The nanobody (VHH) covered a patch of short helices and loops on a bacterial FAD-binding PCMH-type domain-containing protein, a surface that mixed exposed aromatic rings with polar and charged side chains. Every structure here was a prediction, and every binding outcome was inferred from those structures without measurement.

Target sequence: MKPAVFDYLAGDSLADAKAALSAGVKPMAGNQSLGPMLNLRLARPGRLVDIAMLPELRAVAETATGLRLGAAITHAEIEDGEAPDPTGGWLREAAAGIAYRAVRNRGTLGGSLAHADPAADWAIVMTGLNATAIIDGPAGRREIAMADFITGPFATALGEGDLLVAIEVPKPGPDARWGYWKFCRQIGEFAKASATVLVDPAKHVNRCVLGALGRQPLVLAESQAVIEGRLSPRDAVAQALPGWPPEALALHATALERALAQANGE

Starting nanobody: QVKLEESGGGLVQAGGSLRLSCAASGSISSNFLIGWFRQAPGKEREFVADISLFDGSTYYADSVKGRFTIYRDNYKNTVYLQMNSLKPEDTAVYYCNAANILSGRQYWGQGTQVTVSS

A model of the two together, with the target as the first chain:
């Protein structure tokens, strides 16, 4: 088992973990990426709670509209298919593109989203899929659309005492199509530009999202026009990012073009 | 803003040993993995080993397991790669890498040459 520096409290349930956190016990995570999932302002020395072992944070559950993935599920578990992928492969492909394998073995879905780095993969992917963040806090449990969960660079809707517990991913319809493109110049560079495209005819969804903007991912108001070919990706990006340098506009437009091509099977 | 300085590369005969050092500075935190990649001429950069600054856990490429040991100096932000039973196939430029576990953001050193003669 993992070594402990302080008195170690094994949490059997989310309720036990919340009670310990309310009493000032610090959270710990065996997988190291769970700390940002908590918004704590107080610390008490010598007490820890291991939230990585909580069954609810590692659970996978079917829902009426898709699949609820526990926030402590690792990138590698998604990549390897140990966590089911309701999209039939889109999550696995996104996970495989995160950094390198040893990072993926340790990093979690919830930790990445709660950290809210503007260029990180899960932020744009889960916004593009219109996923839902499941938050449990002092006022109870609530659900927030991913586009409202990430509120700025390194900022989320998590308040004091809140815990991001799960992400719900909608199951795509039978003819849904998806594209995700990101530009990294070299191995280890952060994404310079990224885009997602989701087309789900059965649900009447046409959704384009831009990422790596130094802010939360941007859902394009003109997504349907772009997908239907009535507005070029170049013009859509220029309208969405007024005043940006031409080179940055061109790179984001190319990311959107590539994501659109992927969604169209090209 | 993480800066990485490697040292300890050099020439060694097959079966010999070297120890690489990577000193990390700047905005380093417990959320980082520090480790090494290597790149032989004409080949892609490949993972060698890393260590977590949070809990000290390690991860090794299969090609180096049992021969290489990564460890940290808890007193300094310095990570060491002890390379034993070196083979000519280990000849490469070795790059220190720091990776933020939360975002996947990475930082690289300038590299140090390791040459294993047979």
């Amino acid at each position: 088992m993992k070594p402990a520096v302080f008195d170690y409290l094994a949490g059997d349930s989310l309720a036990d973990a919340k009670a310990a956190l309310s009493a000032g016990v610090k959270p710990m995570a065996g997988n190291q990426s769970l700390g940002p999932m908590l918004n704590l302002r107080l610390a008490r020395p010598g007490r820890l709670v291991d939230i990585a072992m909580l069954p609810e944070l590692r659970a996978v559950a079917e829902t009426a509209t898709g699949l609820r993935l526990g926030a402590a599920i690792t990138h590698a578990e998604i990549e390897d298919g140990e966590a089911p992928d309701p999209t039939g492969g889109w999550l696995r492909e996104a996970a495989a593109g995160i950094a390198y394998r040893a990072v993926r073995n340790r990093g979690t879905l919830g930790g990445s989203l709660a950290h809210a780095d503007p260029a990180a993969d899960w932020a744009i992917v889960m916004t593009g899929l219109n996923a839902t963040a499941i938050i449990d806090g002092p006022a109870g449990r609530r659900e927030i659309a991913m586009a409202d969960f990430i509120t700025g660079p390194f900022a989320t809707a998590l308040g004091e005492g809140d815990l991001l517990v799960a992400i719900e991913v909608p199951k795509p319809g039978p003819d849904a199509r998806w594209g995700y493109w990101k530009f990294c110049r070299q191995i280890g560079e952060f994404a310079k530009a990224s885009a997602t495209v989701l087309v789900d005819p059965a649900k009447h969804v046409n959704r384009c999202v831009l990422g790596a903007l130094g802010r939360q991912p941007l859902v394009l108001a003109e997504s349907q026009a772009v997908i239907e070919g009535r507005l070029s990706p170049r013009d859509a990006v220029a309208q969405a990012l007024p005043g940006w340098p031409p080179e940055a506009l061109a790179l984001h437009a190319t990311a959107l073009e590539r994501a659109l091509a992927q969604a169209n099977g090209e | 803003q993480v800066k990485l300085e490697e040292s300890g590369g050099g020439l060694v005969q097959a079966g010999g040993s070297l120890r690489l050092s990577c000193a990390a500075s700047g905005s380093i935190s417990s959320n980082f993995l520090i480790g090494w990649f290597r790149q032989a001429p004409g080949k892609e950069r490949e993972f060698v080993a890393d260590i977590s600054l949070f809990d000290g856990s390690t991860y090794y490429a299969d090609s180096v397991k049992g021969r290489f040991t990564i460890y940290r100096d808890n007193y300094k932000n310095t990570v060491y790669l002890q390379m034993n039973s070196l083979k000519p196939e280990d000849t490469a430029v070795y790059y220190c890498n720091a990776a933020n576990i939360l975002s996947g953001r990475q930082y690289w050193g300038q590299g140090t040459q390791v040459t294993v003669s047979s």

Residues were numbered sequentially along each chain, without an antibody numbering scheme. At the start, the binder's CDR2 lay near target Q32 and R106, its framework residues F37 and F47 rested against target Y100, and its CDR3 reached toward target H115, D117 and F190. A script chose the mutations, and each mutant was built on and compared with the working design, the best sequence up to that point.

## Mutant 1: L102N

L102N was assessed, and the binder was predicted to perform like the working design. In CDR3, L102 had lain against target S33, P36, G111 and H115, with a backbone hydrogen bond to S112. Asparagine kept all of this except the P36 contact, while binder F54 gained contact with target L38. The site apparently tolerated a polar side chain of similar size. The mutation was not kept.

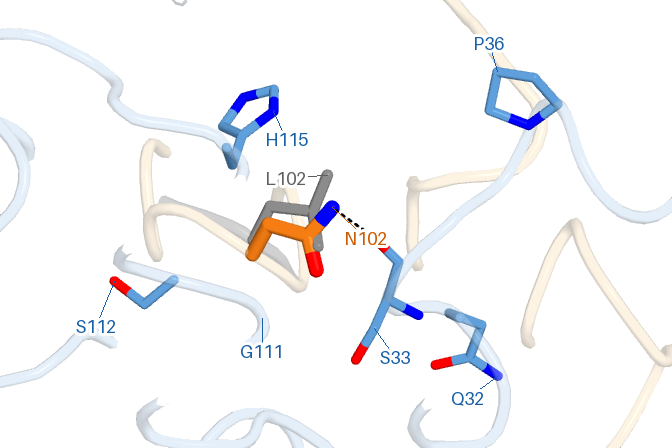
L102N with target S33, P36, G111, S112 and H115, showing the old side chain in gray, the new one in orange and target residues in blue. These views use one predicted model apiece and draw its polar contacts as dashes; some don't hold up in repeat predictions, and the text doesn't count them.

## Mutant 2: R105H

Versus the working design, R105H was predicted to be a far weaker binder. The CDR3 arginine had formed a salt bridge with target D117 and lain against F190, both in loops. The mutant could not be placed reliably on the target. Histidine is shorter and mostly neutral, so it probably replaced that charge pair poorly. Arginine stayed.

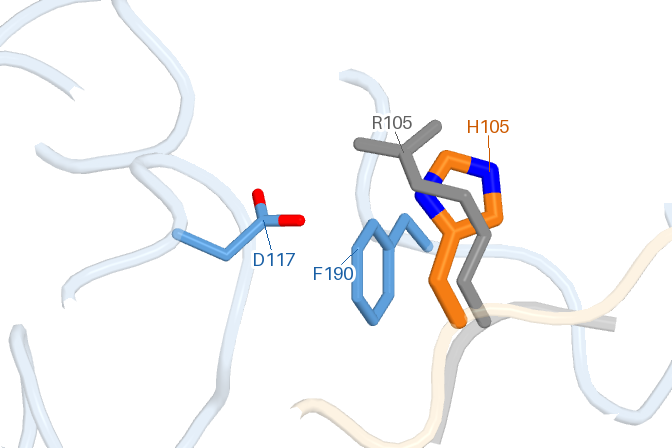
R105H beside target D117 and F190.

## Mutant 3: R105T

Relative to the working design, R105T made a much poorer binder in the prediction and was dropped. No dependable binding geometry emerged. Threonine has neither the positive charge that paired with target D117 nor the long side chain that lay along F190, and either loss could have mattered.

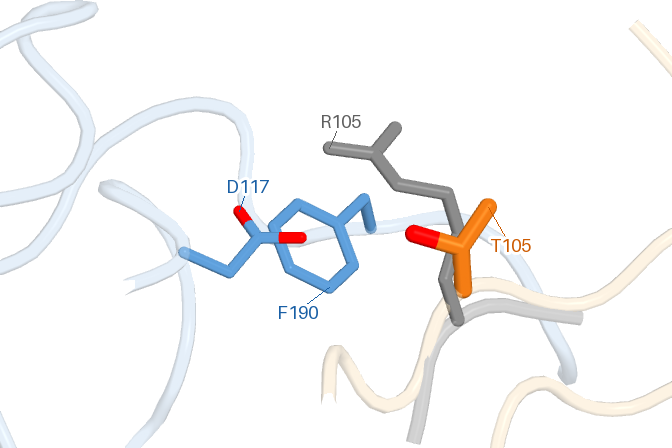
R105T, laid onto the earlier design's pose, with target D117 and F190.

## Mutant 4: Y59L

The Y59L complex was predicted to hold together far less tightly than that of the working design. Y59, in CDR2, had rested against A102 on a target helix. With leucine, the binder's position became uncertain. A broad, flat ring may have covered this small target residue in a way that a shorter, branched side chain could not. Tyrosine was retained.

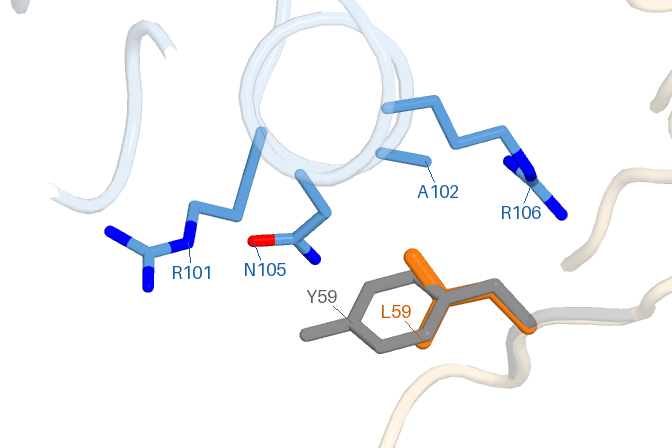
Y59L, laid onto the earlier design's pose, near target R101, A102, N105 and R106.

## Mutant 5: S57A

S57A appeared to impair predicted binding and was discarded. In CDR2, S57 had hydrogen-bonded to target R106 through both its side chain and its backbone, whereas alanine only grazed that arginine. The binder shifted, losing the contacts of its F54 with target Q32, its Y59 with A102 and its L102 with P36. The serine hydroxyl therefore seemed to help position the whole nanobody.

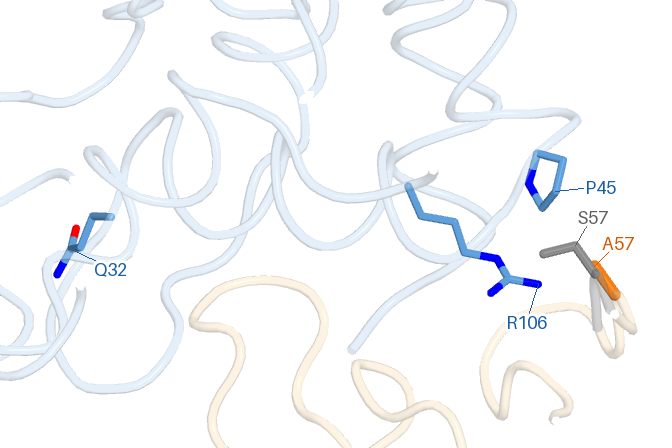
S57A with target Q32, P45 and R106.

## Mutant 6: D50N

When D50N was assessed, the modelled binder underperformed the working design. D50, in CDR2, had made a hydrogen bond to target Y100 and a salt bridge with R106. Asparagine kept the hydrogen bond but lost the salt bridge. The backbone bond from binder S57 to target R106 also went, as did the contact of binder F47 with target A102. The two side chains are nearly identical in shape, which pointed to the negative charge as the useful feature. Aspartate stayed.

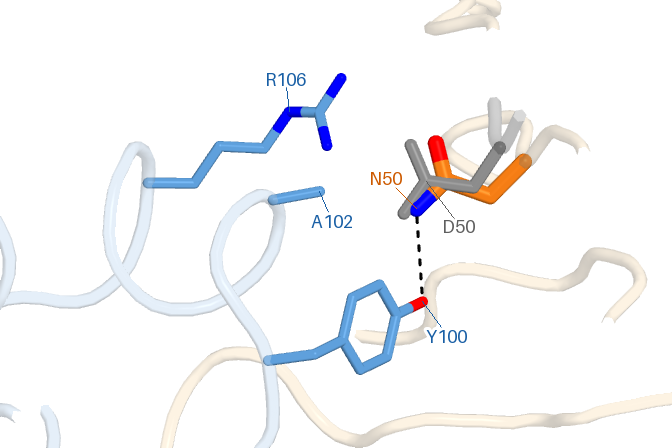
D50N with target Y100, A102 and R106.

## Mutant 7: S57F

Compared with the working design, S57F was expected to be much the weaker binder, and it was set aside. The prediction gave no trustworthy arrangement of the complex. Like alanine, phenylalanine lacks the hydroxyl that had bonded to target R106. Its bulk may also have crowded the arginine, which would account for the larger penalty.

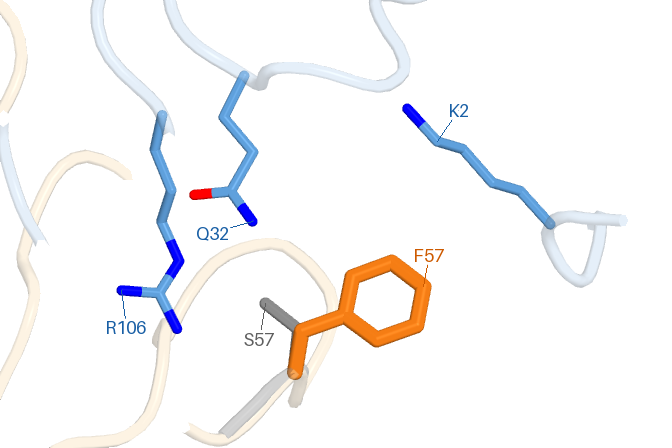
S57F, laid onto the earlier design's pose, with target K2, Q32 and R106.

## Mutant 8: I101S/S103I/Q106V

Relative to the working design, I101S/S103I/Q106V made a far poorer predicted binder. These CDR3 residues had all touched the target: I101 at Q32 and R106, S103 at D117 and F190, and Q106 at Y100. The mutant had no reliable placement. It removed a hydrophobic side chain and replaced polar ones with branched hydrocarbons, but the loss could not be assigned to any one change. None was kept.

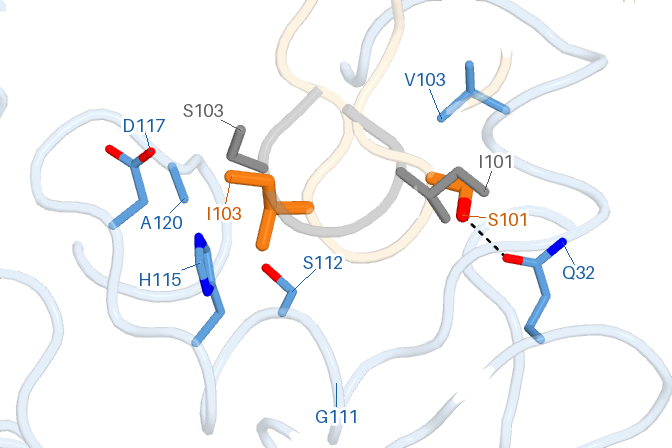
I101S and S103I with target Q32, V103, G111, S112, H115, D117 and A120.

## Mutant 9: N100T

The N100T complex was predicted to bind more tightly than that of the working design. In CDR3, the asparagine had only brushed target H115, and threonine just as lightly touched V103. Binder S103 gained a hydrogen bond to target H115. Meanwhile, binder I101 loosened its contact with target R106, and L102 lost both its P36 contact and its backbone bond to S112. Threonine's branched side chain may have resettled the loop, although this exchange of contacts did not clearly explain the gain. N100T became the working design.

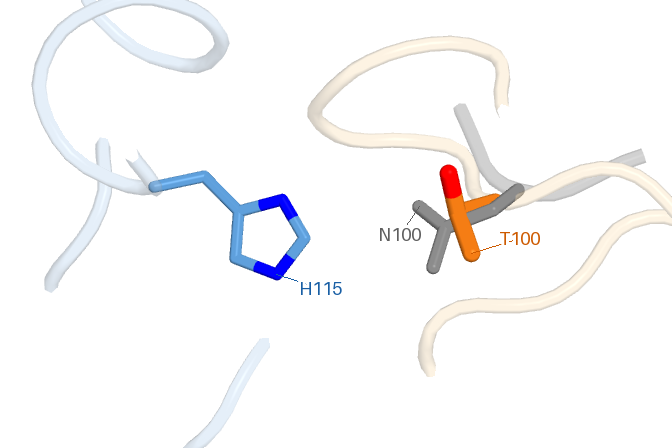
N100T beside target H115.

## Mutant 10: R105H

R105H, now on the N100T background, appeared to impair predicted binding, though less severely than before. Histidine stayed against target F190 and made a hydrogen bond to D117 in place of the salt bridge. Binder S103 gained contact with target D117 but lost its bond to H115. A neutral hydrogen bond seemed only a partial substitute for the charge pair, and arginine was kept.

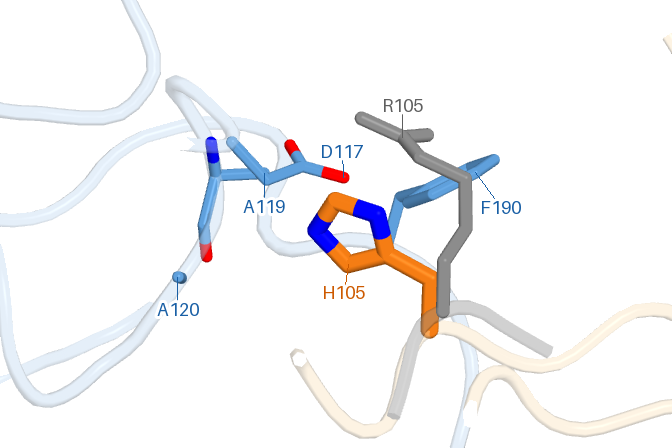
R105H with target D117, A119, A120 and F190.

## Mutant 11: R105I

On assessment, R105I fell far short of the working design in predicted binding and was rejected. The model could not settle on a bound position. Isoleucine might in principle have suited the ring of target F190, but it offers nothing to D117. Together with histidine and threonine, it suggested that this site needed arginine's charge and reach.

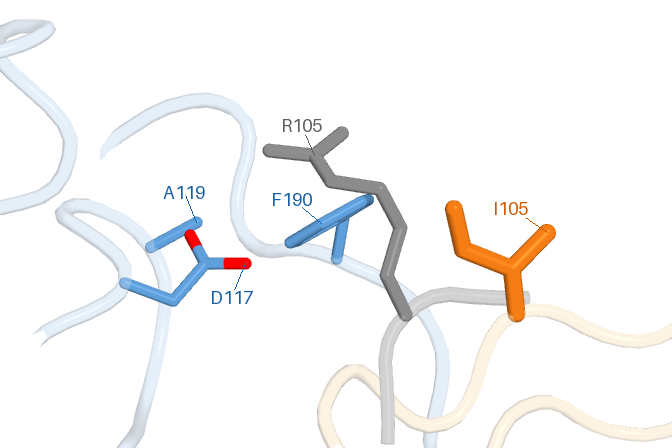
R105I with target D117, A119 and F190.

## Mutant 12: F54S

Versus the working design, F54S was the weaker binder by prediction. In the working design, this CDR2 ring only skimmed target G30, Q32, L38 and N39. Serine made a hydrogen bond to Q32, and binder S103 gained contact with target F190. These gains left the decline unexplained, and showed that an added hydrogen bond need not improve a design. F54S was not carried forward.

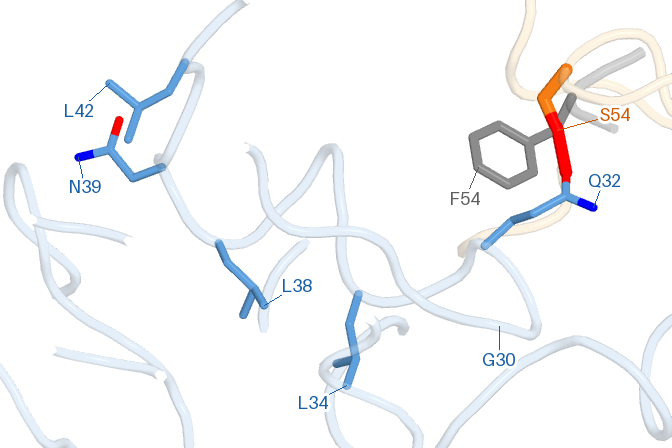
F54S with target G30, Q32, L34, L38, N39 and L42.

## Mutant 13: S30Y/I101D/R105P

Relative to the working design, S30Y/I101D/R105P gave a much poorer predicted binder, which was discarded. Binder S30, in CDR1, had made glancing contact with target N39, as had I101 with target R106 and G107. The mutant's placement was unresolved. Proline removed the side chain that paired with target D117 and would also constrain the CDR3 backbone. That fitted the earlier substitutions of binder R105, but the other mutations could have contributed.

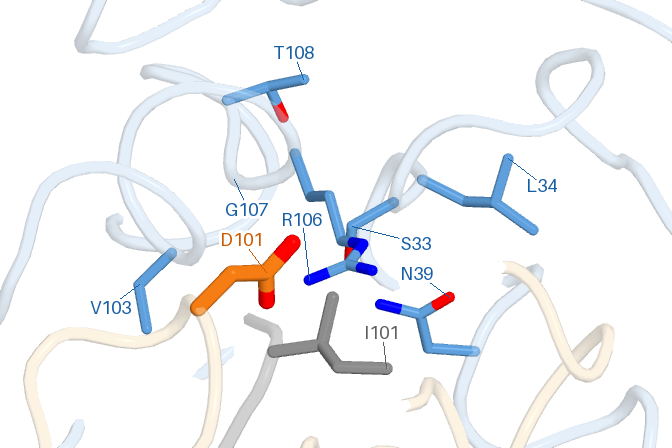
I101D, laid onto the earlier design's pose, with target S33, L34, N39, V103, R106, G107 and T108.

## Mutant 14: D55G

The D55G complex was computed to be far less tightly bound than that of the working design. D55, in CDR2, had leaned against N31 in a target loop. With glycine, no credible docking geometry was found. That modest contact hardly explained so large a loss, so added flexibility in CDR2 may have played a part. Aspartate remained.

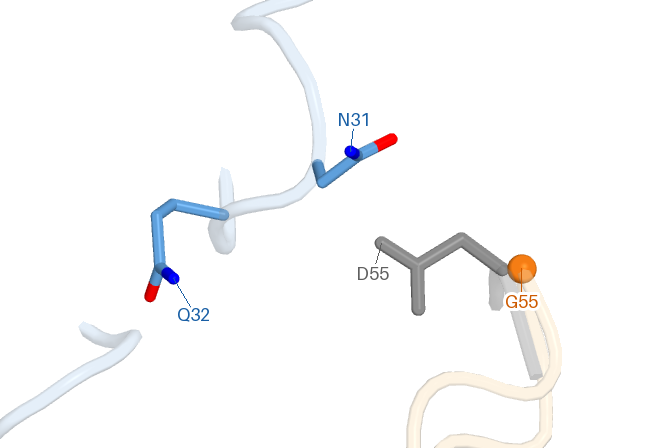
D55G, laid onto the earlier design's pose, with target N31 and Q32.

## Mutant 15: N31I/F54Y/N97S

N31I/F54Y/N97S appeared to impair predicted binding severely. Binder N31, in CDR1, had made no consistent contact, F54 had sat loosely near target Q32 and L38, and N97, at the base of CDR3, had grazed target Y100. The mutant could not be positioned with confidence. Such light contacts did not account for the result. Altered loop shapes were a possibility, but no single mutation could be blamed, and all were dropped.

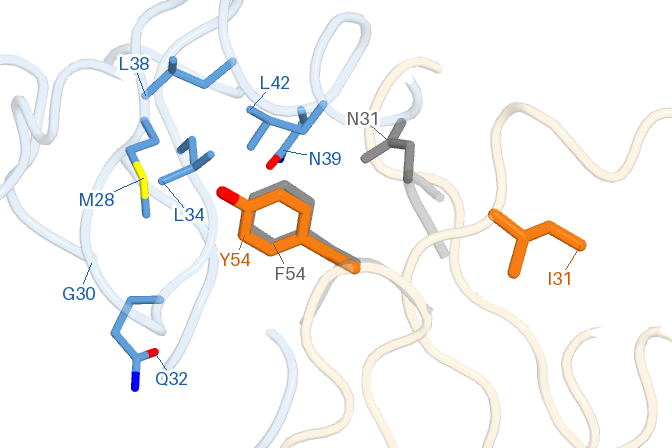
F54Y and N31I, laid onto the earlier design's pose, with target M28, G30, Q32, L34, L38, N39 and L42.

## Mutant 16: S29D/S30D/F54N

S29D/S30D/F54N was assessed, and the binder was predicted to outperform the working design. In CDR1, binder position 29 made no lasting contact before or after, and position 30 traded a faint touch on target N39 for one on R41. In CDR2, N54 gave up the ring's loose contacts without forming steady ones. The added negative charge may have complemented target R41, but the contacts did not establish a cause or single out a mutation. All three entered the working design.

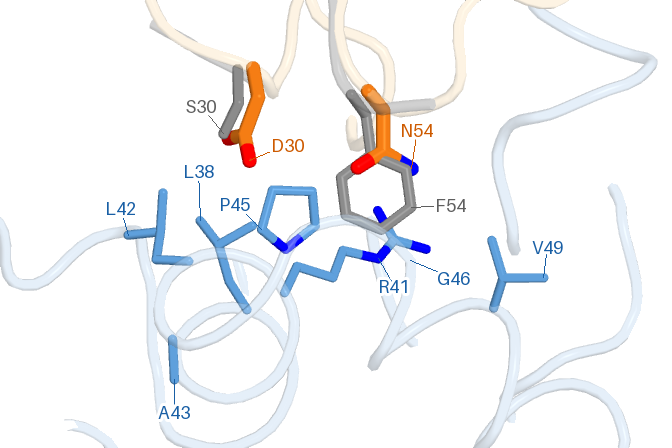
F54N and S30D with target L38, R41, L42, A43, P45, G46 and V49.

## Mutant 17: L33A

Versus the working design, L33A was predicted to be the stronger binder. The CDR1 leucine had pressed against target V103 and R106, whereas alanine only lightly touched Y100 and R106. Binder S52 and Y59 both gained contact with target R106, and L102 formed a backbone hydrogen bond to target H75, while S103 lost some packing against H115. Trimming the side chain may have let CDR2 close around the arginine. L33A was kept.

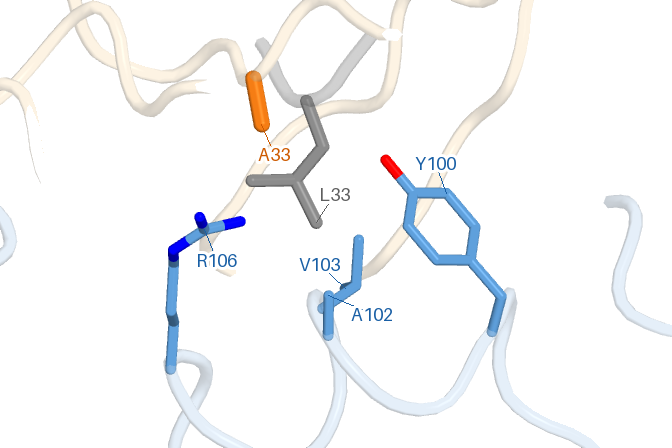
L33A with target Y100, A102, V103 and R106.

## The resulting design

The best design carried S29D/S30D/L33A/F54N/N100T. It was predicted to bind far better than the starting nanobody, and its interface was modelled with confidence.

Final sequence: QVKLEESGGGLVQAGGSLRLSCAASGSIDDNFAIGWFRQAPGKEREFVADISLNDGSTYYADSVKGRFTIYRDNYKNTVYLQMNSLKPEDTAVYYCNAATILSGRQYWGQGTQVTVSS

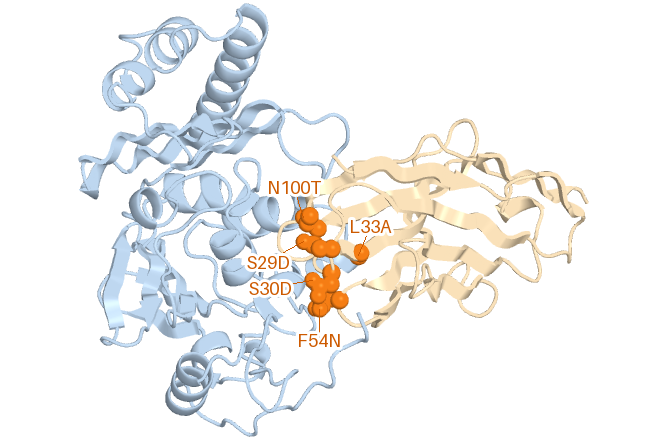
The whole final complex, with the target in pale blue, the binder in pale orange and side chains that differ from the start as orange spheres.

In this model, binder D30 and N54 hydrogen-bonded to the target backbone at G35 and S33, respectively. Framework residues R45 and W108 bonded to target Q186 and E189.

## What the target wanted

The predictions favored a binder that surrounded target R106, with a negative charge at binder position 50, a small hydroxyl side chain at 57 and tyrosine at 59. Beside them, alanine was preferred to leucine at 33. The other anchor was binder R105, which paired with target D117 and lay against F190. Target Y100 remained enclosed by binder F37, F47, D50, A99 and Q106, although most of these were never tested individually.

The models also favored threonine at binder position 100 and aspartate at 55, and supported D29, D30 and N54 only as a group. Binder position 102 accepted leucine or asparagine in the starting design. The changes to avoid, by prediction, were neutralizing binder D50, replacing R105 with a shorter, uncharged residue, removing the hydroxyl at 57, and placing serine at 54, glycine at 55 or leucine at 59.